# Substitutions in a minibinder against a DUF4325 protein

The target was a DUF4325 domain-containing protein from Gammaproteobacteria.

Target sequence: MNSHKTIPVTTEFHPRPKGRYAKDAPGCEKSSGEVFRKQCLVPALREFDSVLVDLTGYNRYGRSFLDEAFGGLISREHFTKAELDKKLTVKHDDVESFISIINERIISAEENRLKE

Starting binder: PPPLSPEEEAERDRMIDILMVMIDGVEDRIYRYEERVRRGEAPDDGADAGDRALLVRLFAMLFALEA

Structure prediction before any mutation:
């Protein structure tokens, strides 16, 4: 009844994710936050009741990647924070600050959504 | 080619860290410009063109260090 998906980012998406948009530079069409959101996050969130995103394995995620991937769930894909709180969990076994950044970007995107 | 020494790996990692900071700053400037244009607070006049060119060069250096 409750379906679940785990996304190990460094093995299922890209070993060294980087960039905001596919168009930022050659290589970003495979590595960027926009691409991760569109190819991995949104399909998983639509198909499964819960999704765990495991960022472990890479320690140099940029703020733009995290913002576009996760903040973009609200600002670009029109999820609400309430939906994400119910369905989405993110972890990194080594670097807690990535989780703090992600939470900050989701909160900011939700605040902007409520003003519109 | 021979593997990097510990000193060479540390220098590469330091250069990568510097590039990541520079890329973050450039991407933030581009993002803020795009947001001002979207909100009608600035003209869509390509003022970010220099930053976009710099971004391409910074990523090229970063990808080369990680190759």
């Amino acid at each position: 009844m409750n379906s679940h998906k785990t996304i190990p980012v460094t093995t299922e998406f890209h070993p060294r994710p980087k960039g905001r948009y596919a168009k930022d530079a050659p290589g970003c069409e495979k590595s960027s936050g926009e691409v991760f959101r569109k190819q991995c996050l949104v399909p998983a969130l639509r198909e499964f009741d819960s999704v765990l995103v495991d960022l472990t394995g890479y320690n140099r995620y940029g703020r733009s990647f995290l913002d576009e991937a996760f903040g973009g769930l609200i600002s670009r894909e029109h999820f609400t924070k309430a939906e994400l709180d119910k369905k989405l969990t993110v972890k990194h076994d080594d670097v807690e600050s990535f989780i703090s950044i992600i939470n900050e970007r989701i909160i900011s995107a939700e605040e902007n959504r409520l003003k519109e | 080619p021979p593997p990097l020494s510990p000193e060479e790996e540390a220098e590469r990692d330091r250069m990568i860290d510097i590039l990541m900071v520079m890329i973050d700053g450039v991407e933030d400037r581009i993002y803020r410009y795009e947001e001002r244009v979207r909100r009608g607070e600035a003209p869509d006049d390509g003022a970010d063109a220099g930053d976009r060119a710099l971004l391409v060069r910074l990523f090229a250096m970063l990808f080369a260090l990680e190759a």

All structures and binding outcomes here were computed predictions, not measurements.

## Candidate 1

Relative to the starting design, binder Tyr31 to Trp and Glu66 to Trp made the predicted interaction much weaker. On helix 1, Trp31 lay against target Arg20 as tyrosine had. On helix 2, Trp66 added contacts with target Arg16 and Tyr58 but gave up the salt bridge to Lys18, a possible cause of the decline.

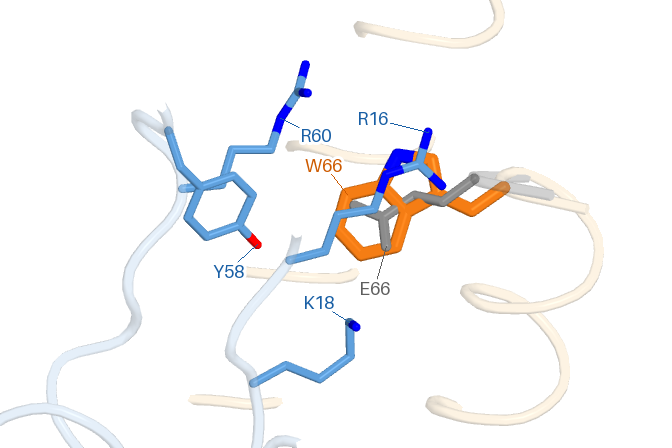
Binder Glu66 to Trp near target Arg16, Lys18 and Tyr58, with the old side chain gray, the new one orange and target residues blue. These views use one predicted model apiece and draw its polar contacts as dashes; the text goes by what most predictions agree on, which may be fewer bonds.

## Candidate 2

The binder carrying Met20 to Gln and Tyr31 to His was expected to bind far more weakly than the current lead, still the starting design. Gln20, on helix 1, only grazed target Arg60, where methionine had packed. His31 traded packing on target Arg20 for a hydrogen bond to Tyr21. Polar contacts apparently substituted poorly for this packing.

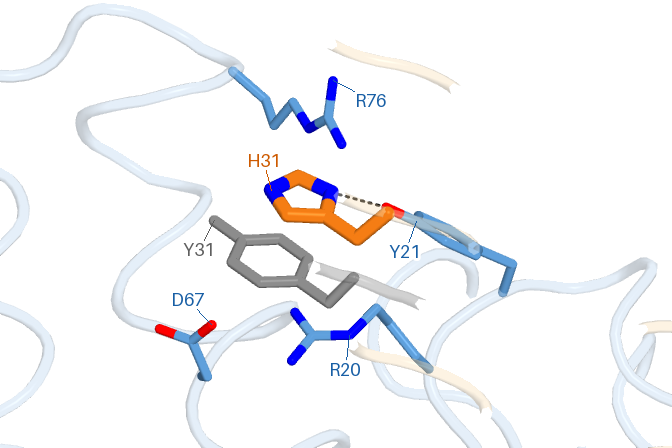
Binder Tyr31 to His near target Arg20 and Tyr21.

## Candidate 3

With binder Met20 to Leu, Glu27 to Asp, Leu62 to Phe and Glu66 to Gln, predicted affinity was compromised. Leu20 and Phe62 preserved packing on target Arg60 and Lys18, respectively. The shorter Asp27 exchanged hydrogen bonds for a salt bridge to target Arg20 but remained near the like-charged Asp24. Neutral Gln66 lost the bridge to target Lys18, which may have contributed.

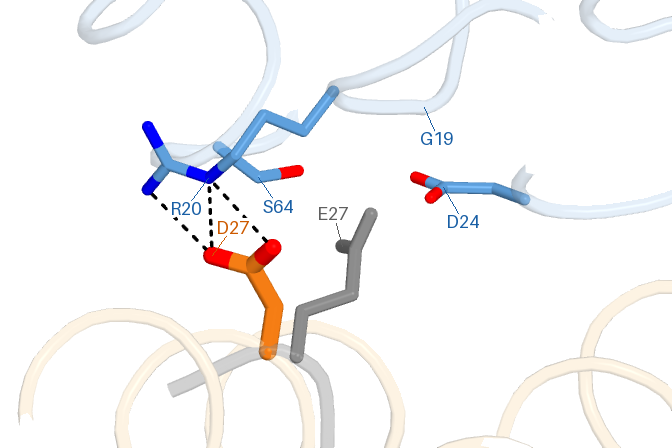
Binder Glu27 to Asp near target Arg20, Asp24 and Ser64.

## Candidate 4

Binder Asp13 to Asn seemed not to matter for predicted binding. This helix 1 position lost its salt bridge to target Arg60. Binder Asp17 also paired with that arginine, perhaps making the bridge redundant.

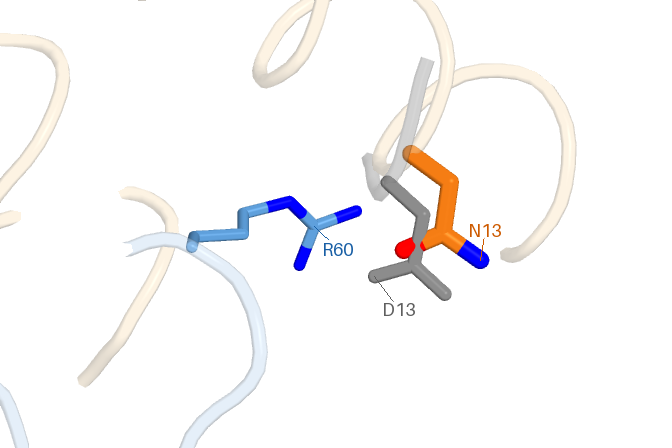
Binder Asp13 to Asn beside target Arg60.

## Candidate 5

Within the binder, Ile16 to Glu, Glu34 to Lys, Phe59 to Asn and Leu62 to Lys sharply decreased predicted affinity. No reliable bound arrangement emerged. The original residues had packed against target Arg60, Tyr21 and the loop around Lys18. Removing so much nonpolar surface, and putting a lysine where Leu62 had met target Lys18, were plausible liabilities.

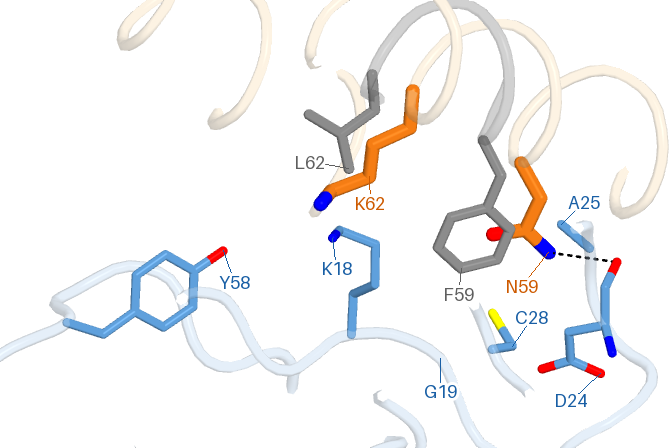
Binder Phe59 to Asn and Leu62 to Lys near target Lys18, Gly19, Ala25 and Cys28.

## Candidate 6

Relative to the current lead, binder Glu34 to Arg, Arg38 to Gln, Val56 to Ala and Phe63 to Ala left the modelled interaction about as strong. Arg34 kept the packing on target Tyr21 without the hydrogen bond, and positions 38 and 56 stayed marginal. Ala63 lost contact with target Lys18 and Gly27. New hydrogen bonds from binder Asp24 to the backbone of target Arg63 and Ser64 may have compensated.

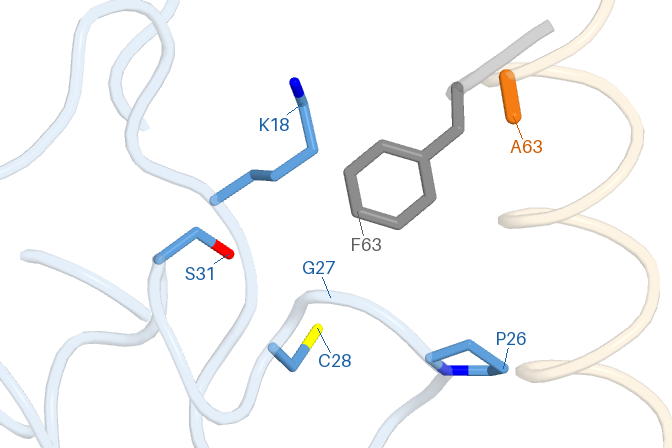
Binder Phe63 to Ala near target Lys18, Gly27 and Cys28.

## Candidate 7

The binder with Glu66 to Ser was expected to bind more weakly than the current lead. Serine formed a backbone hydrogen bond with target Arg16 but lost both the packing there and the Lys18 salt bridge. This lone substitution suggested that a long, acidic side chain suited this basic loop.

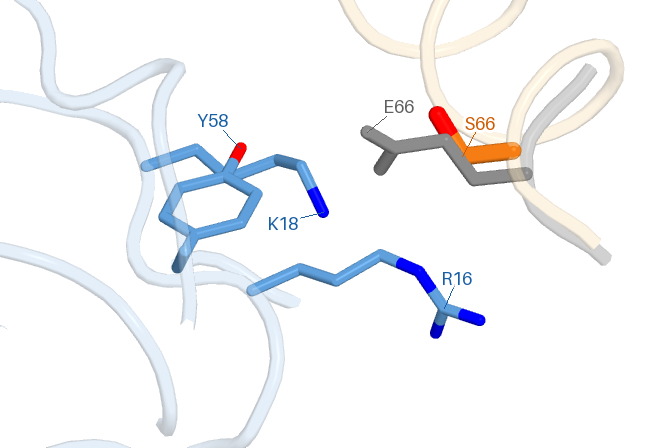
Binder Glu66 to Ser near target Arg16 and Lys18.

## Candidate 8

With binder Leu55 to Ala, predicted affinity improved, and this candidate became the current lead. The helix 2 position stopped packing on target Asp24. Elsewhere, binder Phe63 reached target Cys28 and binder Glu66 reached Tyr58, while binder Glu27 and Glu34 lost hydrogen bonds. These mixed changes did not clearly explain the gain.

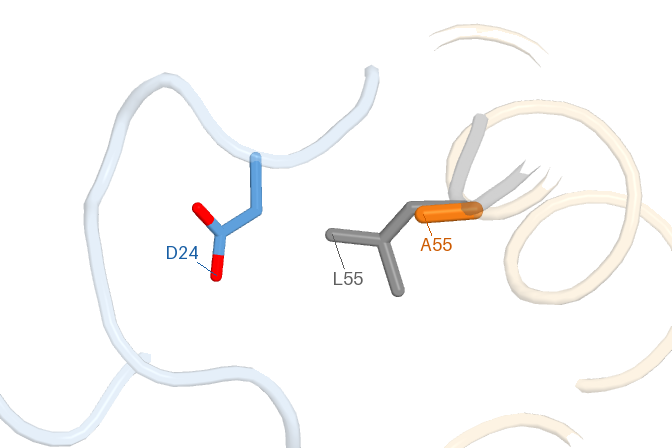
Binder Leu55 to Ala beside target Asp24.

## Candidate 9

Binder Asp13 to Glu, Met20 to Glu, Phe59 to Thr and Glu66 to Gln seemed to hurt predicted binding severely. The binder shifted on the target. Glu20 gained a salt bridge to target Arg60 while position 13 lost one. Thr59 only brushed the surface that phenylalanine had covered, and Gln66 lost the bridge to target Lys18. Both helix 2 losses could have loosened the fit.

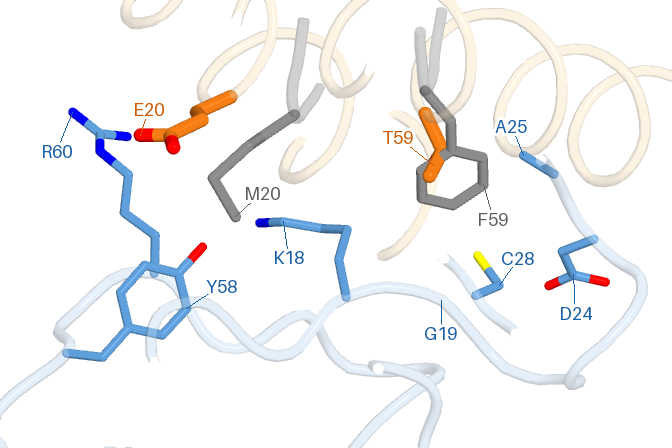
Binder Phe59 to Thr and Met20 to Glu with target Lys18, Gly19, Ala25 and Arg60.

## Candidate 10

Within the binder, Glu27 to Gln and Leu62 to Ile increased predicted affinity, and both were carried forward. Glu27, on helix 1, had sat near the negative charge of target Asp24. Neutral glutamine hydrogen-bonded to that residue and to Ser64, while Ile62 kept the packing on target Lys18. Relief of repulsion was a likely explanation, although neither substitution was tried alone.

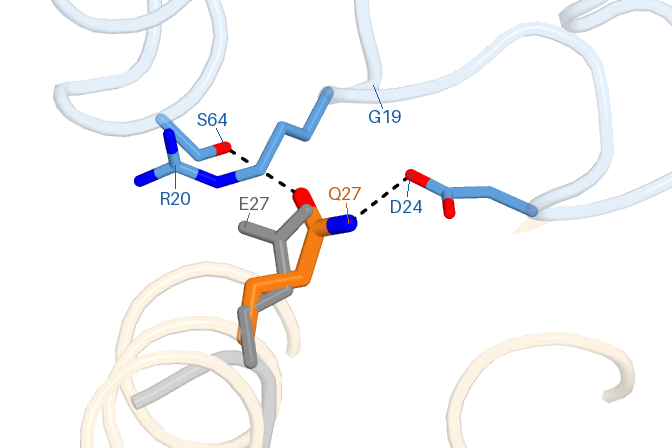
Binder Glu27 to Gln near target Asp24 and Ser64.

## Candidate 11

Relative to the current lead, binder Asp13 to Glu, Tyr33 to Glu, Val56 to Ala and Phe59 to Met made the computed interaction much weaker. Glu13 formed salt bridges with target Arg16 and Arg60, and position 33 stayed off the interface. Ala56 lost its packing on target Ala25, and Met59 no longer covered Gly19. A flexible chain may have fitted this loop less well than a flat ring.

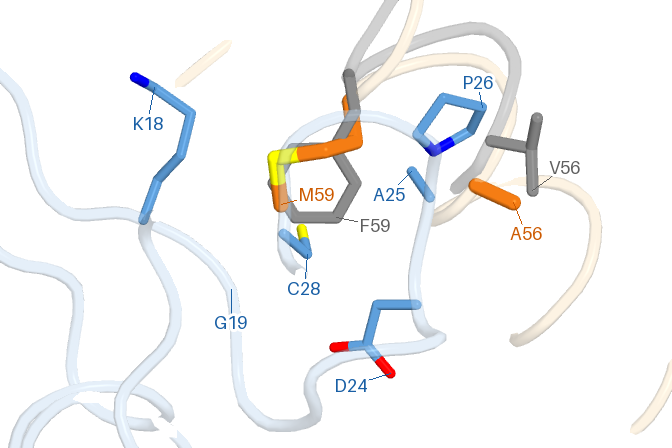
Binder Phe59 to Met and Val56 to Ala near target Lys18, Gly19, Ala25 and Cys28.

## Candidate 12

The binder with Asp24 to Glu was expected to bind on par with the current lead. On helix 1, the longer side chain kept the hydrogen bond to the backbone of target Arg63, added bonds to Ser64 and moved its packing from Arg63 to Gly62. The extra bonds brought no evident benefit, and the substitution was not kept.

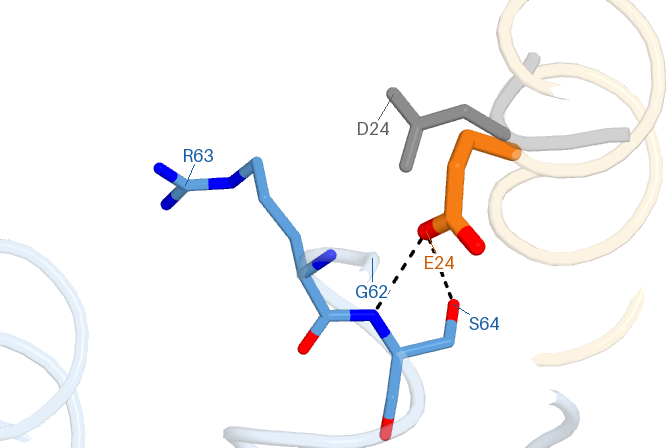
Binder Asp24 to Glu near target Gly62, Arg63 and Ser64.

## Candidate 13

With binder Ile16 to Gln, Gln27 to Arg, Tyr31 to Phe and Glu34 to Asp, predicted affinity was compromised. Gln16 and Phe31 still packed on target Arg60 and Arg20, respectively. Arg27 formed a salt bridge with target Asp24 but left Ser64, and the shorter Asp34 no longer reached target Tyr21. The lost hydrogen bonds may have outweighed the new charge pair.

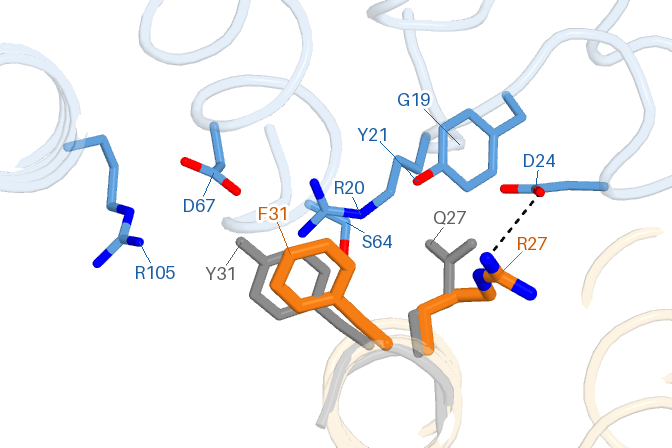
Binder Gln27 to Arg and Tyr31 to Phe near target Arg20, Asp24 and Ser64.

## Candidate 14

Binder Asp28 to Asn and Phe59 to Arg seemed to hurt predicted binding greatly. The complex could not be modelled with confidence. Asp28, on helix 1, had made no lasting contact, whereas Phe59 had covered target Lys18, Gly19, Ala25 and Cys28. Suspicion therefore fell on replacing that ring with a positive charge near the lysine.

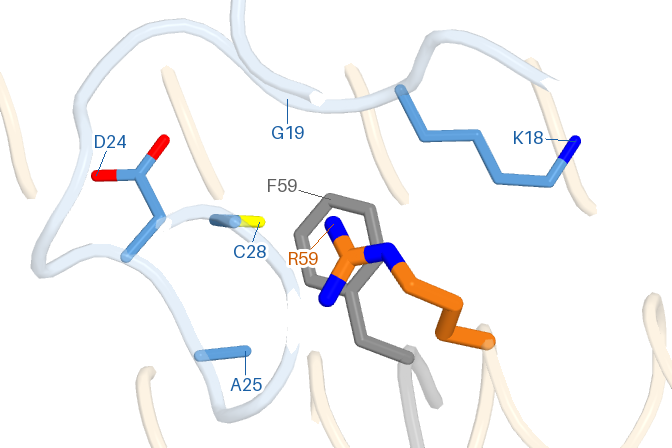
Binder Phe59 to Arg near target Lys18, Gly19, Ala25 and Cys28.

## Candidate 15

Within the binder, Ala10 to Glu, Asp24 to Glu, Ala49 to Arg and Ala55 to Leu increased predicted affinity, giving a new lead. Glu10 and Arg49 made no steady target contact. Glu24 again bonded to target Arg63 and Ser64, while binder Gln27 lost its bond to Ser64. Leu55 restored packing on target Asp24. Since Glu24 alone had been neutral and removing Leu55 had earlier helped, the contacts did not identify the source of the gain.

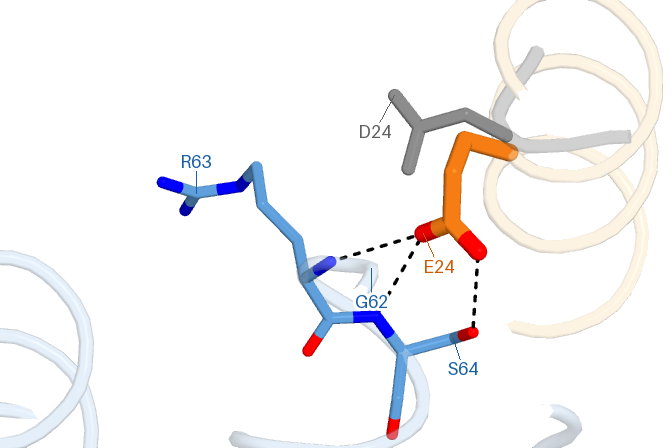
Binder Asp24 to Glu with target Gly62, Arg63 and Ser64.

## Candidate 16

Relative to the current lead, binder Glu24 to Leu, Ile62 to Leu, Phe63 to Tyr and Glu66 to Lys made the predicted interaction far weaker. No dependable binding position was found. Leucine could not reproduce the side-chain hydrogen bonds of Glu24, and Lys66 reversed the charge facing target Arg16 and Lys18. Both seemed likelier causes than the conservative substitutions at 62 and 63.

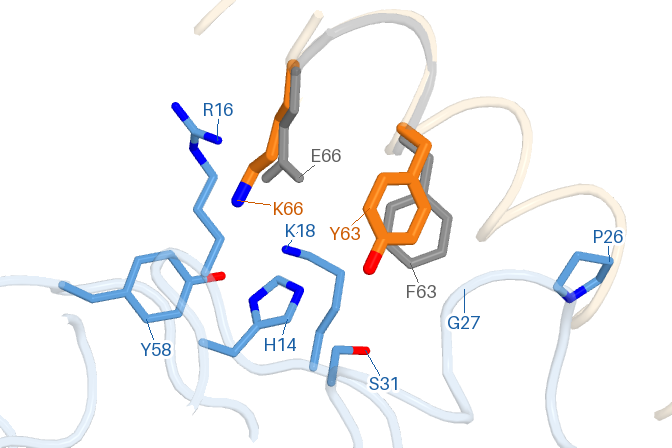
Binder Phe63 to Tyr and Glu66 to Lys, laid onto the earlier design's pose, near target Arg16, Lys18 and Gly27.

## The final design and the target's preferences

Candidate 15 was the best design, with a confidently modelled interface and much stronger predicted binding than the start. It carried Ala10 to Glu, Asp24 to Glu, Glu27 to Gln, Ala49 to Arg and Leu62 to Ile, with Leu55 restored.

Final binder: PPPLSPEEEEERDRMIDILMVMIEGVQDRIYRYEERVRRGEAPDDGADRGDRALLVRLFAMIFALEA

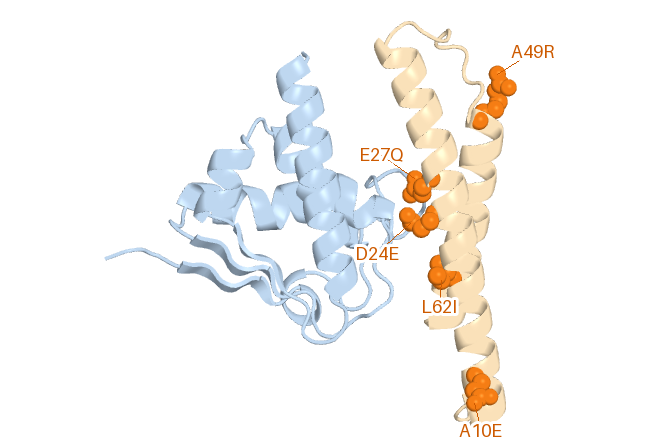
The final complex, with the target pale blue, the binder pale orange and side chains that differ from the start shown as orange spheres.

On binder helix 2, the predictions favored Phe59 against target Lys18, Gly19, Ala25 and Cys28, a nonpolar residue at 62, and Glu66 paired with target Lys18. Every candidate replacing Phe59 or Glu66 fared worse, although only Glu66 was changed alone. Binder positions 55 and 63 were more forgiving.

On helix 1, they favored an acid at 24 to accept hydrogen bonds from target Arg63 and Ser64, and neutral Gln27 beside target Asp24. Binder Tyr31 and Glu34 met target Arg20 and Tyr21, while binder Ile16 and Asp17 held target Arg60.

The predictions argued against positive charge near target Lys18, against losing the ring at binder position 59, and against sacrificing packing for extra polar contacts.